Q: The target is the small ribosomal subunit protein uS15, from bacteria of the candidate phyla.

Target sequence: MTLKRASKKRLITKHRTHDKDTGSAPVQVAILTKEIDLLSKHLTEHKKDFSARRGLLGKVAQRRKLLNYLKMNKPEEYQSVLEAHELKK

Starting minibinder: GEYIYNFEEEEIGGRVLFLLLEKEEDEEEYDEVGFLFLEEMIEELKEMPEEELEKAGLSKEEVEKAIKKEDENEIAYIMNALYNYYYKNQ

Here is the predicted structure of the unmutated complex.
Amino acid sequence: MTLKRASKKRLITKHRTHDKDTGSAPVQVAILTKEIDLLSKHLTEHKKDFSARRGLLGKVAQRRKLLNYLKMNKPEEYQSVLEAHELKK
Amino acid sequence: GEYIYNFEEEEIGGRVLFLLLEKEEDEEEYDEVGFLFLEEMIEELKEMPEEELEKAGLSKEEVEKAIKKEDENEIAYIMNALYNYYYKNQ
Repeated sequence: MTLKRASKKRLITKHRTHDKDTGSAPVQVAILTKEIDLLSKHLTEHKKDFSARRGLLGKVAQRRKLLNYLKMNKPEEYQSVLEAHELKK
Repeated sequence: GEYIYNFEEEEIGGRVLFLLLEKEEDEEEYDEVGFLFLEEMIEELKEMPEEELEKAGLSKEEVEKAIKKEDENEIAYIMNALYNYYYKNQ
């Protein structure tokens, strides 16, 4: 995780499971995807960094909630987001 | 209650991650409680004694075949059987 603590807190607070506005969920998925990729790469070299592993778990969980929200409520945006980030399903 | 475990595949940055999901028997929703990368799952399976595989209804041959092919679906099935056996028998 490369974000500063204050920026991380604002990002996390903004990351609720229900829609905050029409553009919020796709933007949040994009941010989480970048953070997930960075943590995954970090863990390649630091497999037992348990703080990073817990952070990765939390971000994957958050992204899944946002994607499920999009799938259920905005299926065209959902499909677009999956394609933009090369996500399965 | 009792817990049910399911590994679900996630692809991240060119790596395969298996997300460990947990729910209570009576509930509908799973919680994300852990993960393993594919290579970590393979290492766990290689170290699993044949006796423990058999207790979970698995054969050494099917596990070795799944590892050799890196068959993600079969590896997830095997890990599901092991995790649910383990937690049932705690």

A: All structures and outcomes here are inferred from computed predictions rather than measured.

Q: Which direction does predicted binding move with E8K in the binder?

A: Sharply downward. E8, on the binder's first strand, forms salt bridges with the target's R64 and K89. With lysine there, the mutant has no reliable placement on the target. Reversing the charge probably turns attraction to those two basic residues into repulsion. The starting design remains the reference, the design to beat.

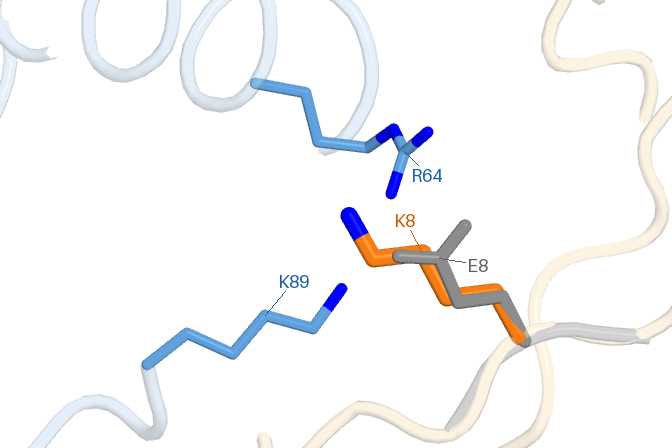
E8K overlaid on the reference pose near the target's R64 and K89, with the old side chain gray, the new one orange and target residues blue. The close-ups each come from a single predicted structure, whose polar contacts are dashed; a bond that most other predictions lack is treated as absent in the text.

Q: Any binding benefit from F35L?

A: None. It is predicted to be a major liability. F35, on the binder's third strand, lies against the target's R53, L56 and L57, and the leucine mutant yields no dependable complex. Leucine is also hydrophobic, so that property alone seems insufficient. A broad, flat ring may be needed to cover two leucines and an arginine side chain at once.

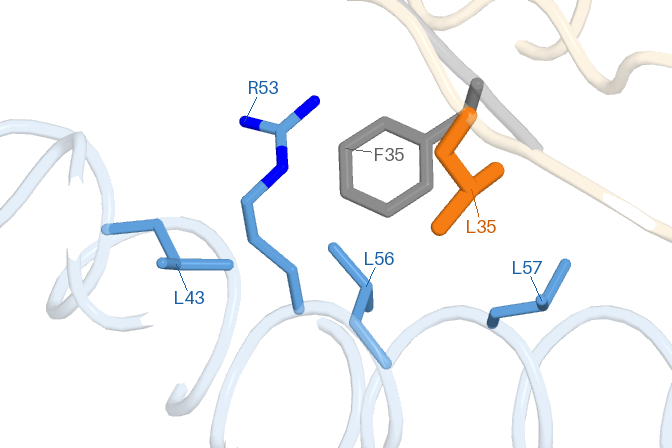
F35L with the target's L43, R53, L56 and L57.

Q: After F37W, how well does this binder bind?

A: Probably better than before. Also on the third strand, the binder's F37 rests on the target's L43, whereas W37 rests on L56. Nearby, the binder's F35 gains a backbone hydrogen bond to the target's R53. Two hydrogen bonds disappear, from the binder's G13 backbone to the target's D37 and from the binder's R15 to the target's S40 backbone. The larger ring plausibly seats the strand better around L56, outweighing those losses. This mutant becomes the reference.

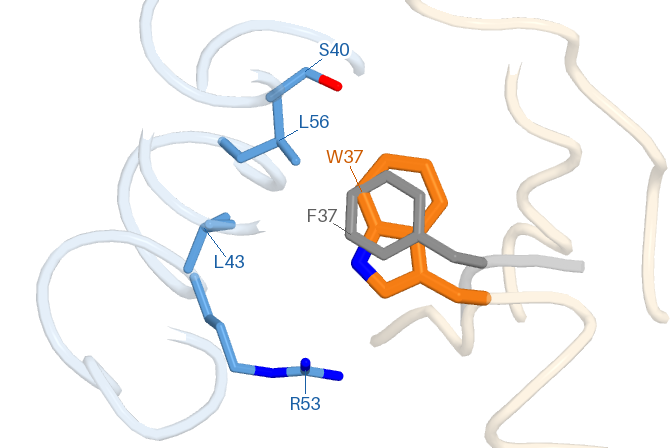
F37W with the target's S40, L43, R53 and L56.

Q: I need a binder at least as good as the reference. Does the G13M mutant clear that bar?

A: No, it is predicted to fall far short. G13 sits in the loop between the binder's first two strands and only grazes the target's D37. With methionine, no convincing bound arrangement emerges. Glycine takes little room and allows backbone angles that other residues resist, so methionine may crowd the target or strain the turn.

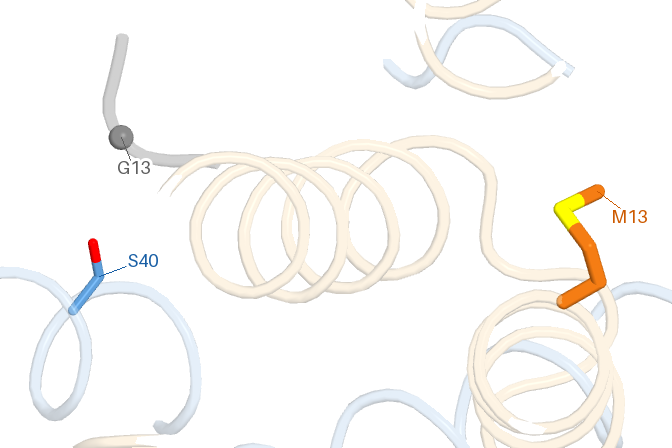
G13M overlaid on the reference pose beside the target's S40.

Q: Does I12M hurt or help binding to the target?

A: It hurts badly in the prediction. The binder's I12, on the first strand, nestles against the target's I36, and methionine does too. The mutant even adds contacts: the binder's E10 meets the target's V60 and forms a salt bridge with R63, while the binder's L21 reaches the target's R64. These changes do not explain the drop. One possibility is that branched isoleucine supports the strand better than flexible methionine.

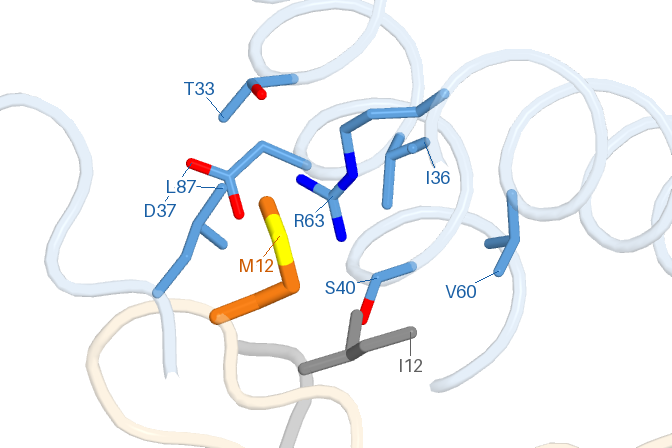
I12M with the target's T33, I36, D37, S40, V60, R63 and L87.

Q: Does E32P undermine what the reference already does well?

A: No, it is predicted to keep pace. E32, on the binder's third strand, leans on the target's A61 and R64 and forms a salt bridge with R64. Proline keeps only the A61 contact. The binder's L21 replaces its L19 against R64, and salt bridges from the binder's E10 and E11 to the target's R64 and K88, respectively, are lost. The E32 salt bridge therefore looks dispensable, at least when a nonpolar ring covers A61. With no clear gain, the reference keeps E32.

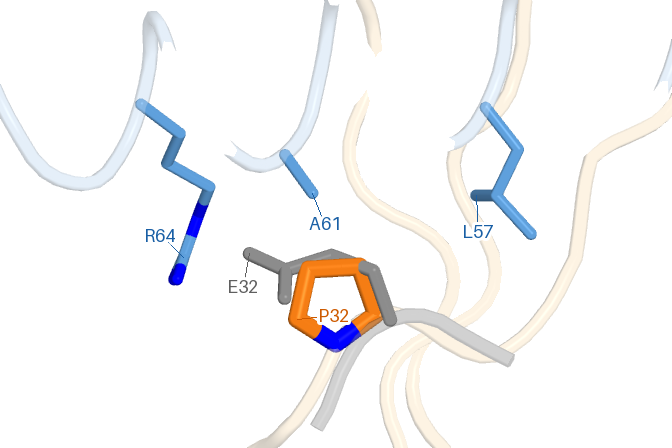
E32P with the target's L57, A61 and R64.

Q: Which way does predicted binding go with L17Y?

A: Steeply down. L17, on the binder's second strand, makes only glancing contact with the target's L56, yet the tyrosine mutant has no trustworthy pose. A rigid ring with a polar tip may not fit beside this hydrophobic patch. A lightly engaged residue does not necessarily have room to grow.

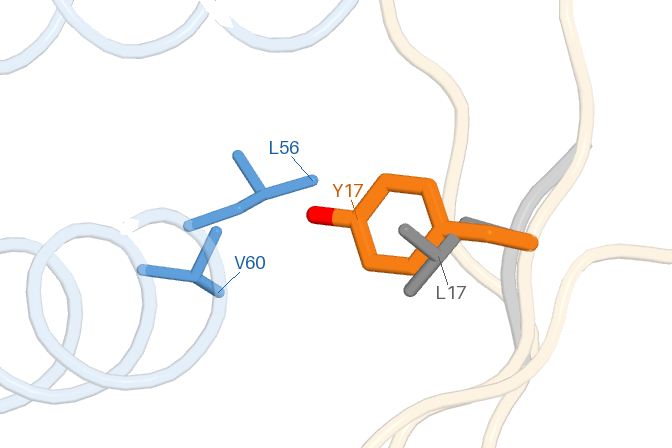
L17Y overlaid on the reference pose near the target's L56 and V60.

Q: Is there any benefit from E32D?

A: No, the prediction shows a severe penalty. The binder's E32 contacts the target's A61 and R64, while the aspartate mutant cannot be placed with confidence. Losing the R64 salt bridge is an incomplete explanation, since proline is tolerated without it. Aspartate may instead hold its charge too close to the nonpolar surface around A61, which glutamate's longer chain and proline's ring can both cover.

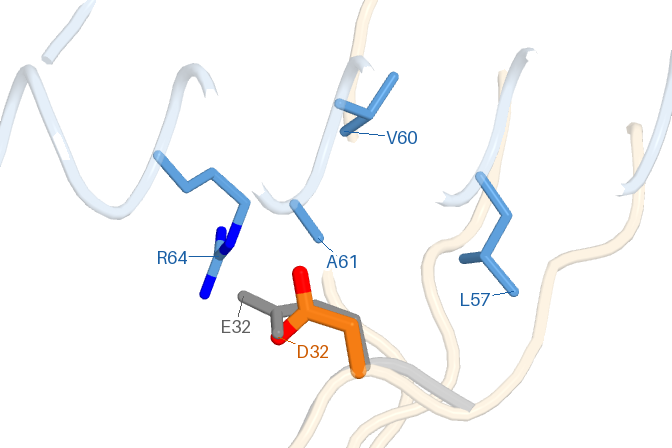
E32D overlaid on the reference pose with the target's L57, V60, A61 and R64.

Q: How well is the binder expected to bind after F35R?

A: Far less well than before. In the reference, the binder's F35 covers the target's R53, L56 and L57 and makes a backbone hydrogen bond to R53. Arginine leaves no credible complex. It would put a positive charge beside another arginine and two leucines, a likely mismatch. Together with F35L, this suggests that the site favors an aromatic ring.

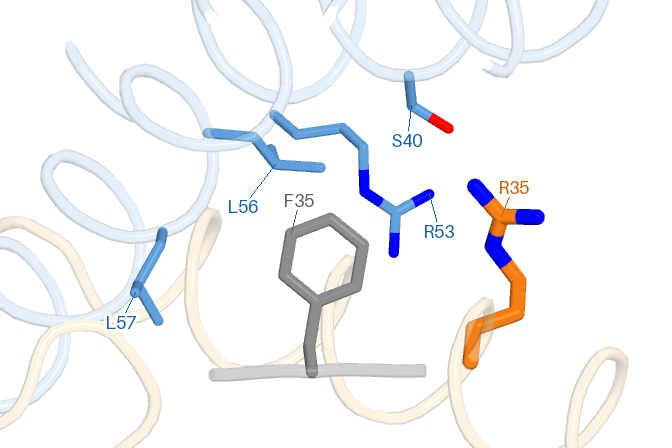
F35R overlaid on the reference pose with the target's S40, R53, L56 and L57.

Q: Is the L19G mutant at least as good as the reference?

A: No, it is predicted to be much worse. L19, on the binder's second strand, presses against the target's V60 and R64, and with glycine the binding pose becomes uncertain. Removing the side chain probably leaves a gap over V60, and glycine's flexibility may also loosen the strand.

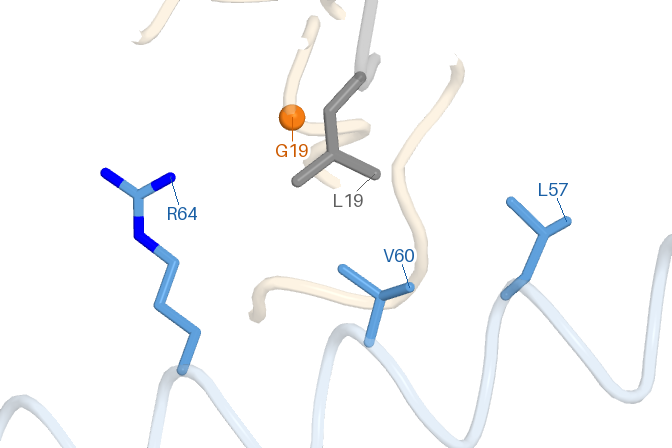
L19G with the target's L57, V60 and R64.

Q: Does L19W help or hurt?

A: It hurts, with a large predicted loss. Tryptophan offers more hydrophobic surface than the binder's L19 presents to the target's V60 and R64, but this mutant also lacks a reliable pose. With both glycine and tryptophan faring poorly, the space seems to suit a medium-sized side chain. The reference still carries only F37W.

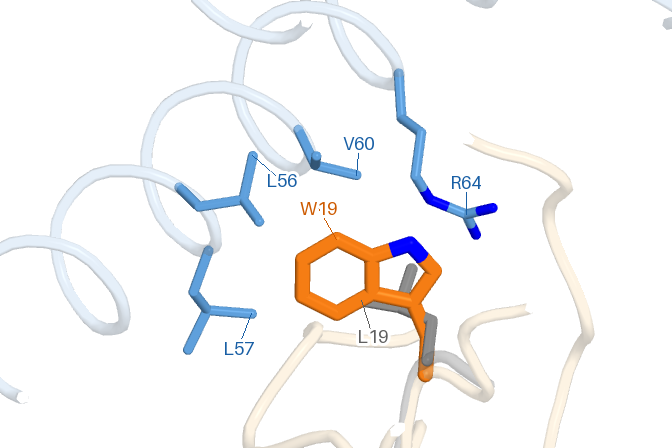
L19W overlaid on the reference pose with the target's L56, L57, V60 and R64.

Q: Does E9H undercut the reference?

A: No, it builds on it, with better predicted binding. The binder's E9, on the first strand, forms a salt bridge with the target's K88 in the starting design, but has no stable contact in the reference. Neither does histidine. The changes occur elsewhere: the binder's E10 switches its salt bridge from the target's R64 to R63, the binder's L21 takes over from L19 against R64, and the binder's E11 loses its salt bridge with K88.

The benefit may be indirect, perhaps from easing repulsion along a glutamate-rich strand. The new contacts alone do not account for it, since both also appear with I12M. The reference now carries E9H and F37W.

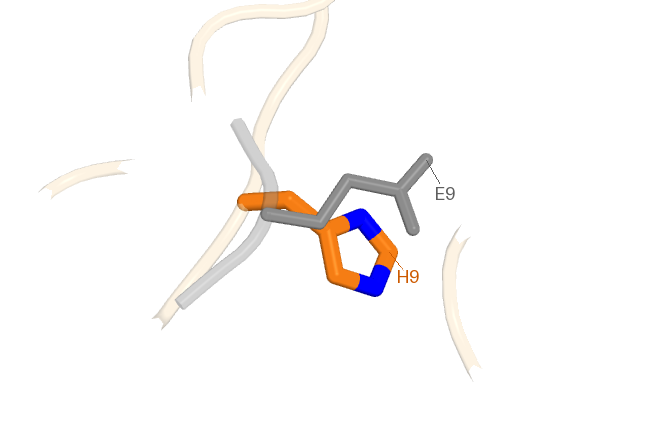
E9H, with no target residue close enough to be drawn.

Q: Which direction does predicted binding take with Y87M?

A: It stays about flat. Position 87 lies in the binder's fourth helix, and neither tyrosine nor methionine keeps contact with the target. That probably explains why the exchange matters so little. The reference retains Y87.

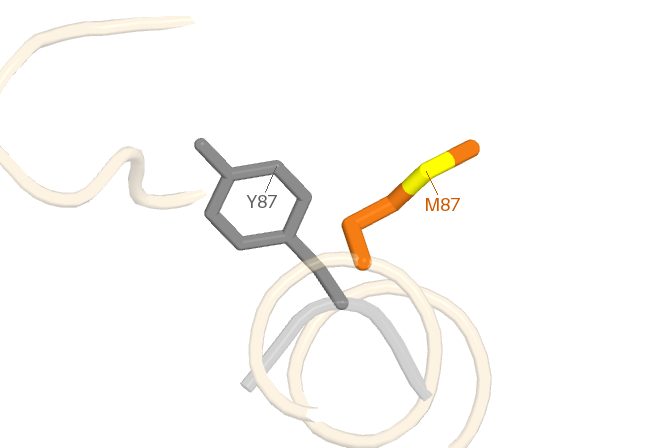
Y87M, with no target residue near enough to show.

Q: Any benefit from G13M now that the reference includes E9H?

A: None. It is again a large predicted liability. The binder's G13 now brushes the target's D37 and S40, and methionine once more leaves the complex poorly defined. The same result in two backgrounds strengthens the inference that this loop needs glycine's small size or backbone freedom.

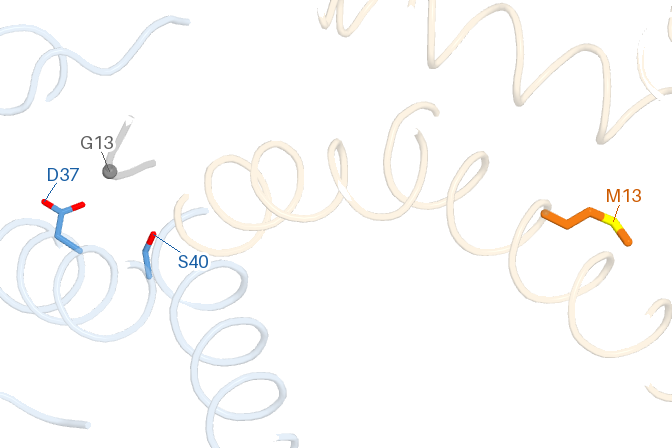
G13M overlaid on the reference pose near the target's D37 and S40.

Q: After F7Y, how well does the binder bind?

A: Probably less well than before. Neither phenylalanine nor tyrosine at this position on the binder's first strand engages the target steadily. The binder's L19 regains its contact with the target's R64, which does not explain the decline. The added hydroxyl may disturb the binder's own packing. F7 stays.

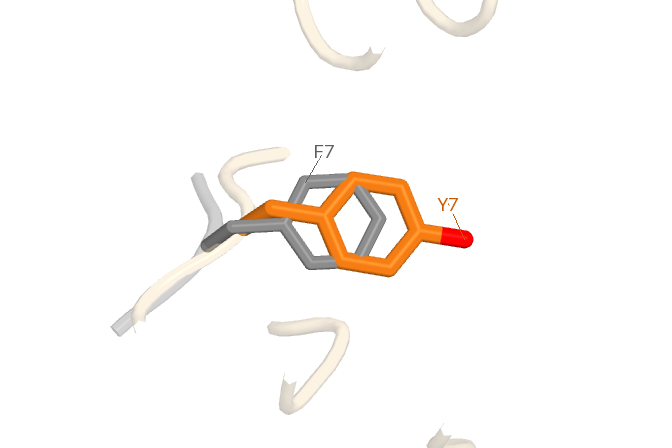
F7Y, with no target residue within drawing distance.

Q: Does the Y30W mutant measure up to the reference?

A: Yes, it roughly matches it in predicted binding. Y30 is in a binder loop just before the third strand, and neither ring makes lasting contact with the target. The extra bulk appears to be accommodated without adding anything, so the reference is unchanged.

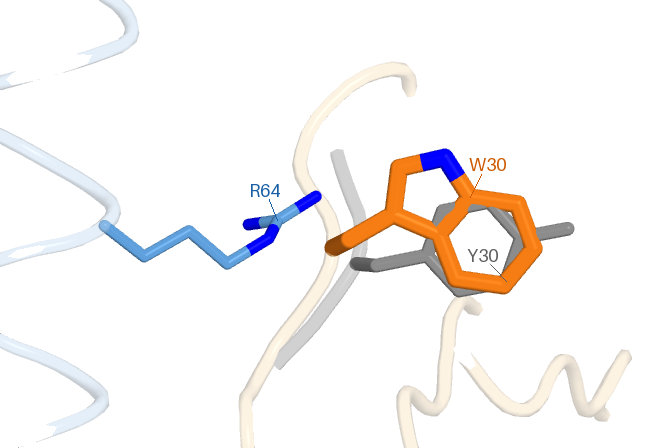
Y30W with the target's R64.

Q: Which design comes out best overall?

A: The one carrying E9H and F37W. It has a confidently modelled interface and is predicted to bind far better than the starting design.

Final sequence: GEYIYNFEHEEIGGRVLFLLLEKEEDEEEYDEVGFLWLEEMIEELKEMPEEELEKAGLSKEEVEKAIKKEDENEIAYIMNALYNYYYKNQ

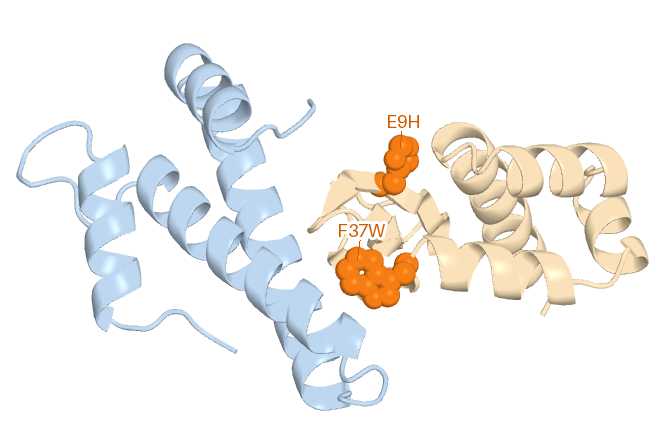
The whole final complex, with the target pale blue, the binder pale orange and the side chains that differ from the start as orange spheres.

Q: What does this target want from a binder?

A: The predictions favor a set of strands that lays well-fitted hydrophobic side chains across the target's helices. Aromatic rings suit binder positions 35 and 37, with F35 covering the target's R53, L56 and L57, and W37 on L56. Medium-sized aliphatic residues suit the neighboring surface: the binder's I12 on the target's I36, L19 on V60, and L17 near L56.

Acidic binder residues complement the target's arginines, with E8 and E32 pairing with R64, E10 with R63, and E40 with R53. Position 32 also accepts proline, which keeps the contact with the target's A61. The binder's L21 rests on the target's R64, and its R15 hydrogen-bonds to the target's T44, though E10, R15, L21 and E40 are untested by mutation. Away from direct contact, the predictions prefer histidine to glutamate at binder position 9 and phenylalanine to tyrosine at 7.

They disfavor positive charge at binder positions 8 and 35, bulky rings at 17 and 19, glycine at 19, and methionine in place of G13. Even the conservative-looking I12M, E32D and F35L carry large predicted costs, so side-chain shape and length appear to matter as much as chemical class.